Client: The target is a DUF1659 domain-containing protein from Clostridium, possibly a single domain of it.

Target sequence: MINSTAMKSTLAIKYVAGQDEGGKDILKTQRLGSVKTAATDENMFLVAAALGSLLLNPSVEVRRENENLIVSE

Starting nanobody, numbered sequentially along the chain: QVQLVESGGGLVQAGDSLRLSCAASGLTFSDYLMGWFRQAPGREREFVASIVGSDGSTYGTDSVKGRFAISRDNAKNTMYLQMNSLKPEDTAVYYCAAVLLRRPTPENAYWGQGTQVTVSS

Predicted structure:
Amino acid sequence: MINSTAMKSTLAIKYVAGQDEGGKDILKTQRLGSVKTAATDENMFLVAAALGSLLLNPSVEVRRENENLIVSE
Amino acid sequence: QVQLVESGGGLVQAGDSLRLSCAASGLTFSDYLMGWFRQAPGREREFVASIVGSDGSTYGTDSVKGRFAISRDNAKNTMYLQMNSLKPEDTAVYYCAAVLLRRPTPENAYWGQGTQVTVSS
Repeated sequence: MINSTAMKSTLAIKYVAGQDEGGKDILKTQRLGSVKTAATDENMFLVAAALGSLLLNPSVEVRRENENLIVSE
Repeated sequence: QVQLVESGGGLVQAGDSLRLSCAASGLTFSDYLMGWFRQAPGREREFVASIVGSDGSTYGTDSVKGRFAISRDNAKNTMYLQMNSLKPEDTAVYYCAAVLLRRPTPENAYWGQGTQVTVSS
């Protein structure tokens, strides 16, 4: 039987870091690791919005990146 | 009304540890995202670590991973940043901040005045 065990999650926040010469958004991604695997998607989204507000870097996309260990039992 | 007061900064040598405290009044942590930020001379303020007040979830930047740990004591309404294995690159003014998690607008955000951390080689 093949099992997958969640090892960690990473909160990845794509945010607006400024504008280029043509007025297009410059987008960057910040990754915040060591998130508990039980953290809800709602909380991760709210954290990204909160950090964007505090740093004046509005988020445009929020991802959960998961690392799983896959084993045969 | 809402006040955040940092303490615990100082001058230390590389490799040392420090524990920063952020005492809050006028708010209860459970509704807030609490965080630590830092600003070195000539640089922009950067995120260090945060903790969600309601469930204790923590988030941290990669540059301090494994060296810094954020925690809280809800009974004392105080947040902590344990800083281990300090490097000269960690030299900065450290700020605590809080923002209402479910309505994270500027009017619901608060900053402390900062505490200086200086790490000599």

Consultant: Every structure and outcome here is a computed prediction about the interface, and none is a laboratory measurement.

Client: Round 1 is A109F, in the binder's CDR3. What happens?

Consultant: Predicted binding is reduced. Alanine only grazes target L54, whereas phenylalanine lies against target S53 and L54. However, binder A97 loses its own contact with L54, so the ring may be displacing useful packing. The starting design remains the parent, the best so far and the base for the next mutation.

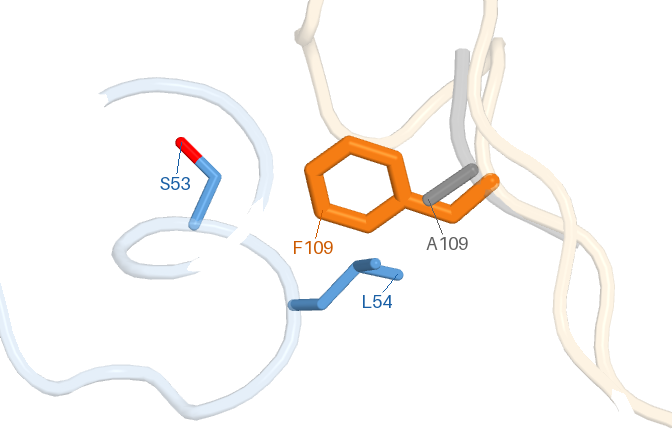
A109F beside target S53 and L54, with the old side chain in gray, the new one in orange and target residues in blue. In every panel, a dashed line is a polar contact in that particular model; some don't hold up in repeat predictions, and the text doesn't count them.

Client: What about R103S, also in CDR3?

Consultant: Predicted binding is unchanged. Neither arginine nor serine makes lasting contact with the target, which probably explains why the positive charge is dispensable. The parent keeps R103.

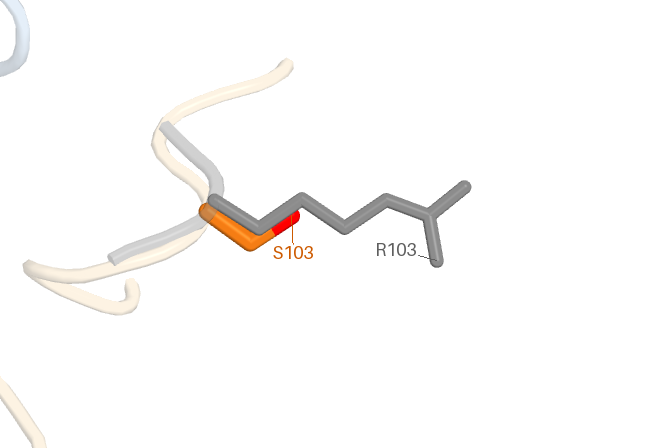
R103S, with no target residue near enough to show.

Client: And T105L, further along that loop?

Consultant: The mutation is computed to be neutral. Threonine and leucine both just brush target S53, so the larger, greasier side chain finds nothing more to cover. T105 stays.

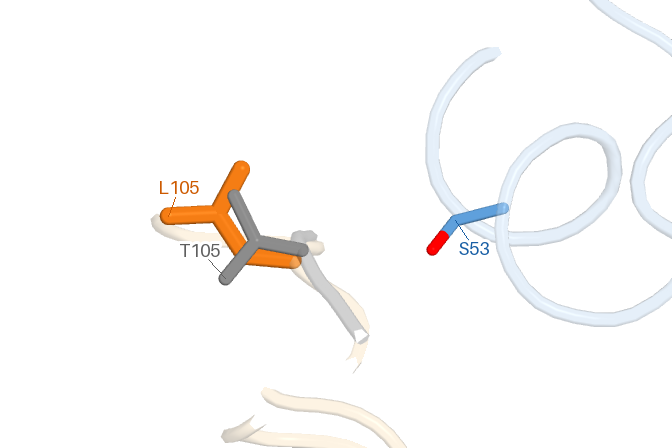
T105L near target S53.

Client: Round 4 combines L101E+R102P+P104R in CDR3.

Consultant: The combination is predicted to impair binding and is dropped. In the parent, L101 rests against target L46 and V47, while R102 touches L46 and forms a salt bridge with target E42. Binder P104 covers target A49 and A50, and its backbone hydrogen-bonds to target S53.

The mutant cannot be placed reliably on the target, so its contacts are unknown. Putting charges beside a nonpolar helix face and removing a salt bridge could both hurt, but no single mutation can be blamed.

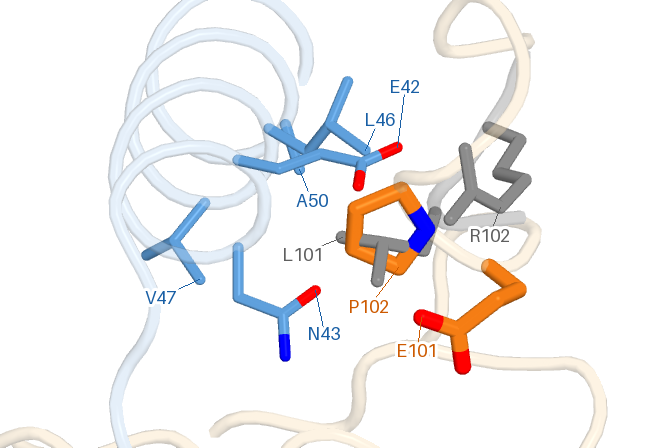
R102P and L101E with target E42, N43, L46, V47 and A50.

Client: How does A97Y+L101S+P104L fare in the same loop?

Consultant: The modelled interface deteriorates. Y97 touches target L54, as alanine does. S101 keeps target L46 but loses V47, and L104 meets target L46 and A49, giving up proline's contact with A50 and the backbone hydrogen bond to S53.

Elsewhere, binder V52 gains target N43, but binder L33 loses target L51 and binder V99 loses target A50 and L54. Looser packing along the helix is a plausible cause, though the mutations cannot be separated. The parent stands.

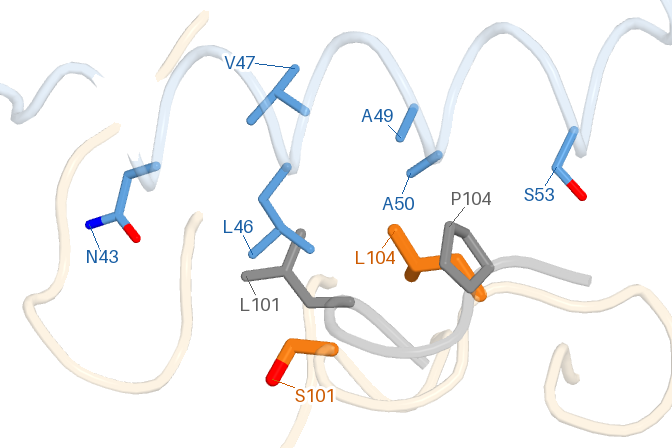
P104L and L101S with target N43, L46, V47, A49, A50 and S53.

Client: What does Y59F do in CDR2?

Consultant: It leaves predicted binding about the same. Tyrosine sits in a hydrophobic patch formed by target L11, L32, V35, M44 and V47. Phenylalanine keeps all of these except V35, while binder L101 slips off target V47. The hydroxyl therefore appears to matter little. Y59 is retained.

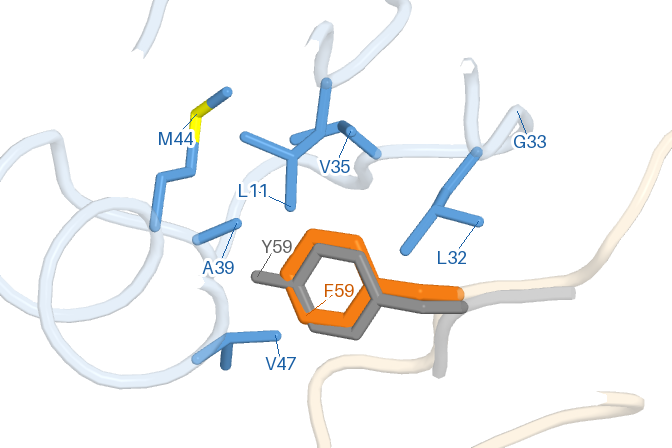
Y59F among target L11, L32, G33, V35, A39, M44 and V47.

Client: Round 7 is S57Q, also in CDR2.

Consultant: This is predicted to stabilize the complex. Serine scarcely reaches target A39, while glutamine lies against both K36 and A39 in a target loop. Its extra length probably lets it cover that surface, with a polar tip that tolerates exposure to water. S57Q joins the parent.

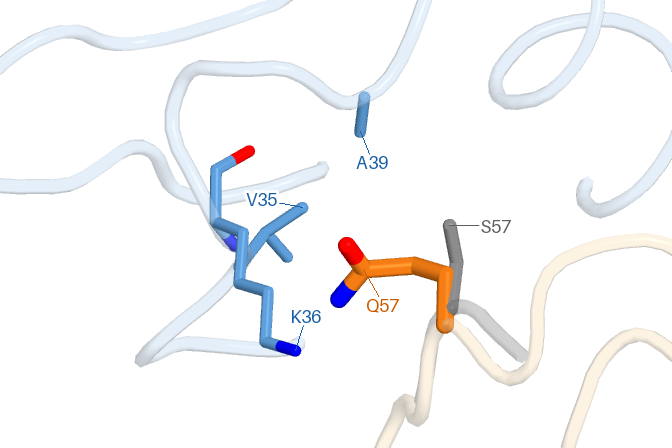
S57Q beside target V35, K36 and A39.

Client: What comes of V99Q in CDR3?

Consultant: Predicted binding holds steady. Valine contacts target A50 and L54, and glutamine preserves both while adding a hydrogen bond to target S53. That bond may only repay the cost of taking an amide out of water. The parent keeps V99.

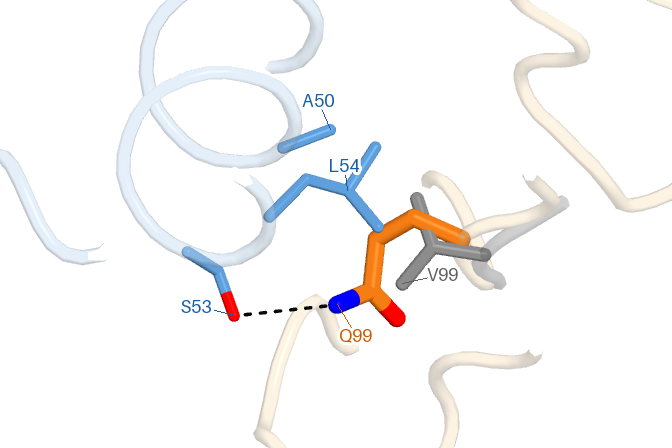
V99Q with target A50, S53 and L54.

Client: Round 9 brings L33F+V52M+L101Y, one mutation in each CDR.

Consultant: Predicted binding is improved, and all three are carried forward. F33 keeps leucine's contacts with target V47, A50 and L51 and extends to L54. Where valine only skims target V47, M52 settles against L46 and V47. Y101 retains target L46 but gives up V47.

Around target N43, binder S54 gains a hydrogen bond and binder D55 gains packing, while binder P104 loses target A50. The larger side chains seem to cover the hydrophobic helix face more fully, although this round cannot apportion the credit.

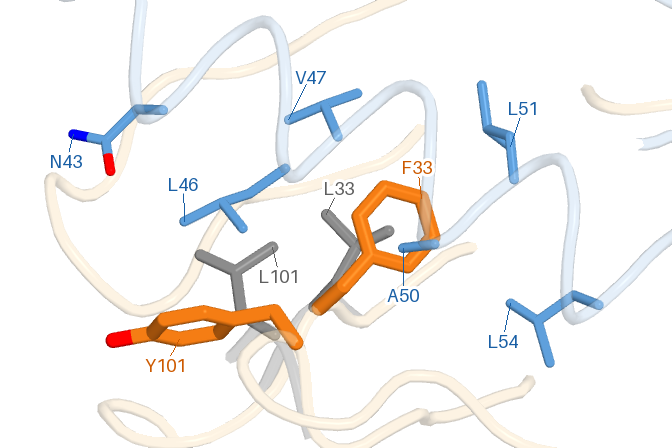
L33F and L101Y with target N43, L46, V47, A50, L51 and L54.

Client: What about T105S in CDR3?

Consultant: The modelled interface is about as good as before. Serine, like threonine, makes only glancing contact with target S53. The backbone hydrogen bond from binder P104 to S53 disappears without an evident penalty, which suggests it is not essential. T105 stays.

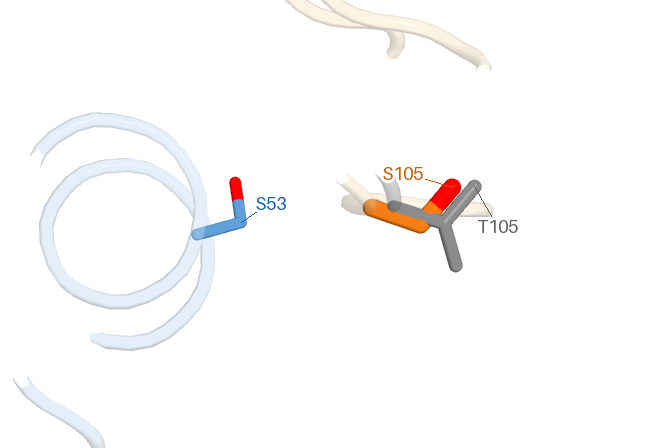
T105S near target S53.

Client: And its neighbor, with P106I?

Consultant: No change in binding is predicted. Proline is at the very edge of target S53, and isoleucine has no consistent target contact, so there seems little to gain or lose. The parent keeps P106.

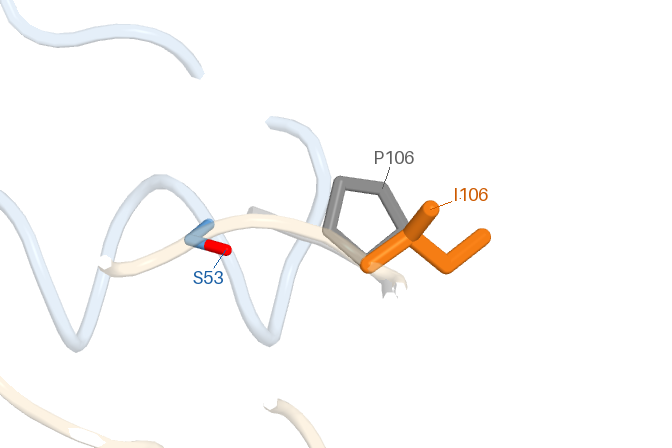
P106I near target S53.

Client: Round 12 is M52I, in CDR2.

Consultant: It is computed to be unfavorable. Methionine spans target L46 and V47, but isoleucine reaches only V47. Binder S54 loses its hydrogen bond to target N43 and binder D55 its packing there, although binder P104 regains target A50.

Isoleucine branches next to the backbone, like the original valine, and neither reaches L46. Methionine's long, flexible chain appears to fit better, so it stays.

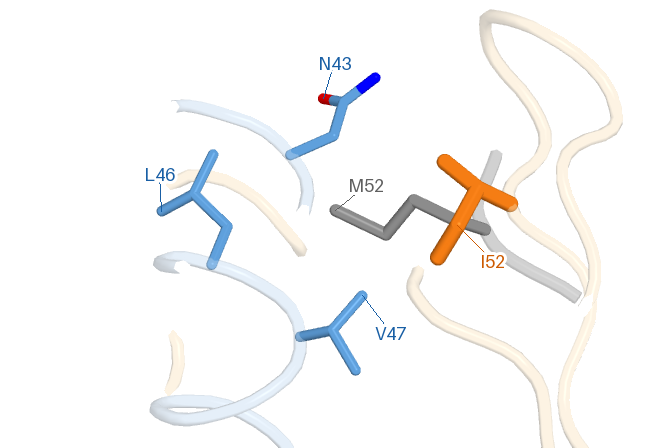
M52I with target N43, L46 and V47.

Client: What does the binder's S54N do in that loop?

Consultant: Predicted binding is unchanged. Asparagine hydrogen-bonds to target N43 just as serine does, though binder D55 no longer lies against N43. Either small polar side chain seems adequate, and the parent keeps serine.

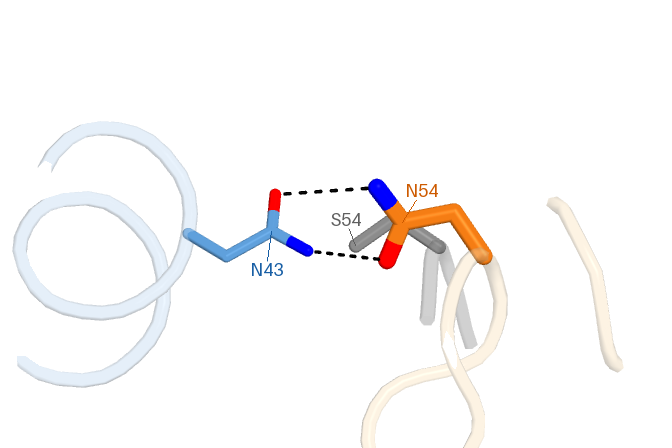
S54N beside target N43.

Client: How about V99N in CDR3?

Consultant: This one is predicted to destabilize the complex. Asparagine hydrogen-bonds to target S53 but loses valine's packing with target A50 and L54. New contacts from binder M52 to target N43 and binder P104 to target A50 do not compensate.

Glutamine, one carbon longer, makes the same hydrogen bond and keeps the packing at no predicted cost. The nonpolar contact thus seems to be what position 99 needs, and V99 remains.

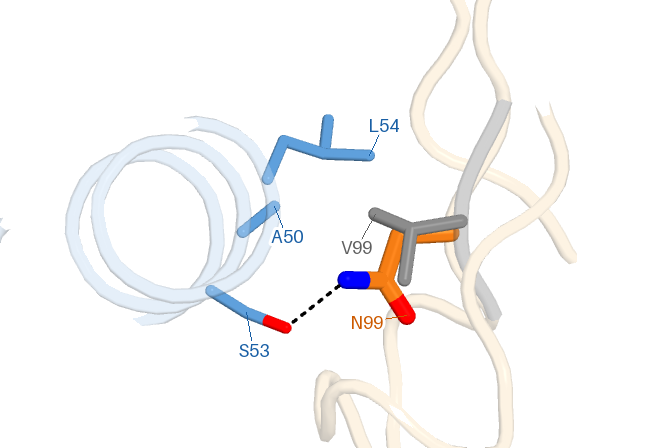
V99N with target A50, S53 and L54.

Client: Round 15 is G56P, in CDR2.

Consultant: The modelled interface improves, and G56P enters the parent. Neither glycine nor proline has a stable target contact, but the surroundings shift. Binder Q57 gains a hydrogen bond to the backbone of target K36, binder M52 meets target N43, and binder K65 no longer sits near the similarly charged target K8. Binder S54 and D55 both lose their hydrogen bonds to N43.

Proline restricts the backbone where glycine leaves it flexible, so it may hold CDR2 in a more suitable shape.

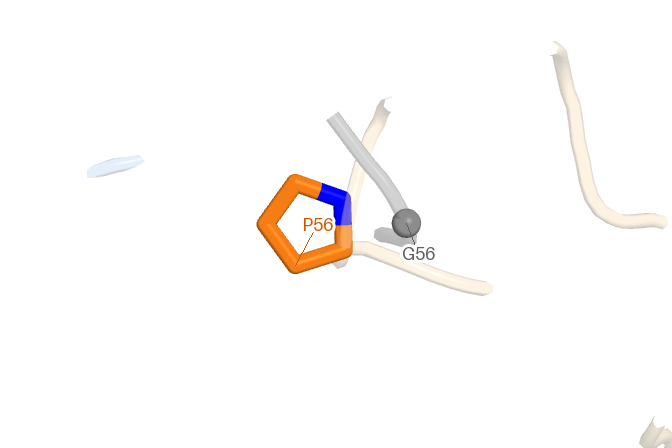
G56P, with no target residue close enough to appear.

Client: What happens with Y59M, also in CDR2?

Consultant: Predicted binding is sharply reduced. In this parent, tyrosine contacts target L11, L32, V35 and V47, and methionine keeps only V35 and V47. Binder Q57 also loses target V35 and its hydrogen bond to the K36 backbone, and binder D55 comes away from target N43.

Since phenylalanine is tolerated in round 6, a broad aromatic ring seems necessary to reach L11 and L32, and perhaps to support the loop. Y59 stays.

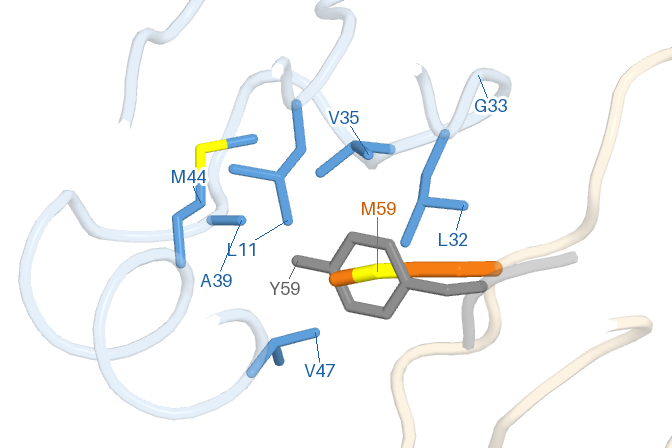
Y59M among target L11, L32, G33, V35, A39, M44 and V47.

Client: Round 17 combines A98Y+Y101W+T105V in CDR3.

Consultant: Together they are predicted to impair binding, so the parent is kept. Y98 loses alanine's faint contact with target L54. W101 adds target A50 to tyrosine's contact with L46, and V105 only brushes target S53, as threonine does. Binder D55 regains its hydrogen bond to target N43, and binder Q57 gains packing with target K36.

These contacts do not explain the decline. The added bulk might strain the loop, but no individual mutation is shown to be responsible.

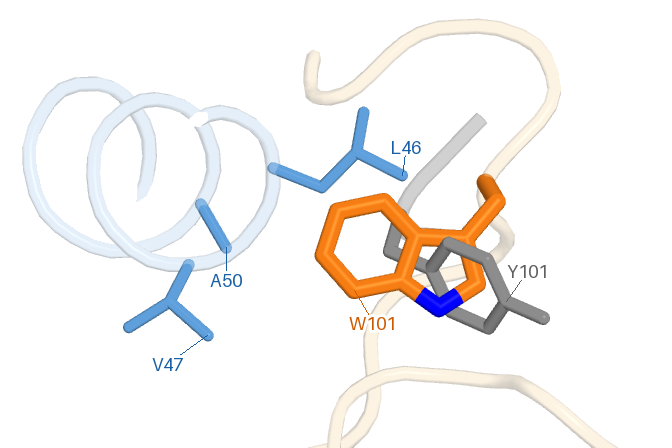
Y101W with target L46, V47 and A50.

Client: And F33I, in CDR1?

Consultant: It is computed to be strongly unfavorable. Phenylalanine covers target V47, A50, L51 and L54, whereas isoleucine touches only L46 and V47. Binder M52 loses target L46, D55 loses target N43, and Q57 loses target V35. In exchange, binder Y59 meets target M44, binder P104 meets target L46, and the backbones of binder G60 and target G33 form a hydrogen bond.

The binder appears to resettle without its anchor on the helix. Even the original leucine reaches A50 and L51, so shape probably matters as well as hydrophobicity. F33 is retained.

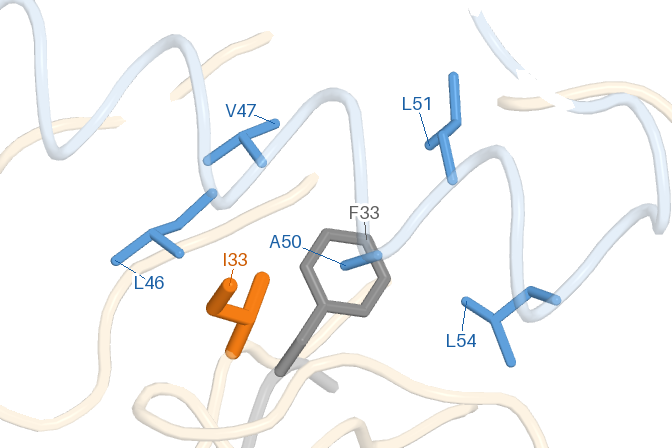
F33I with target L46, V47, A50, L51 and L54.

Client: Which design comes out best overall?

Consultant: The parent from round 15, which carries L33F+V52M+G56P+S57Q+L101Y. Its predicted binding is greatly improved over the start, and its interface is modelled with confidence.

Final sequence: QVQLVESGGGLVQAGDSLRLSCAASGLTFSDYFMGWFRQAPGREREFVASIMGSDPQTYGTDSVKGRFAISRDNAKNTMYLQMNSLKPEDTAVYYCAAVLYRRPTPENAYWGQGTQVTVSS

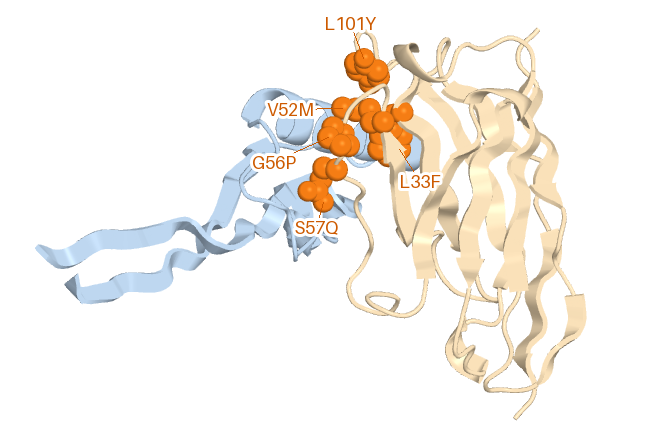
The final complex, with the target in pale blue, the binder in pale orange and side chains that differ from the start as orange spheres.

Client: What does this target want from a binder?

Consultant: The predictions favor close nonpolar coverage of the target's helix face from L46 to L55 and of the adjoining patch at L11, L32 and V35. The clearest preferences in the binder are phenylalanine at 33, an aromatic ring at 59, a long, flexible methionine at 52, and a side chain at 99 that reaches target A50 and L54. Binder A97, Y101 and P104, with framework F37, F47 and W111, complete the modelled packing.

At the rim, the predictions favor glutamine at binder 57, against the target's K36 loop, and proline at 56. Binder R102 keeps a salt bridge with target E42, though its contribution is never isolated. Binder positions 54, 103, 105 and 106 tolerate the single mutations tried.

They argue against isoleucine at binder 33 or 52, methionine at 59, a bulky ring at 109, and trading hydrophobic packing for a hydrogen bond at 99.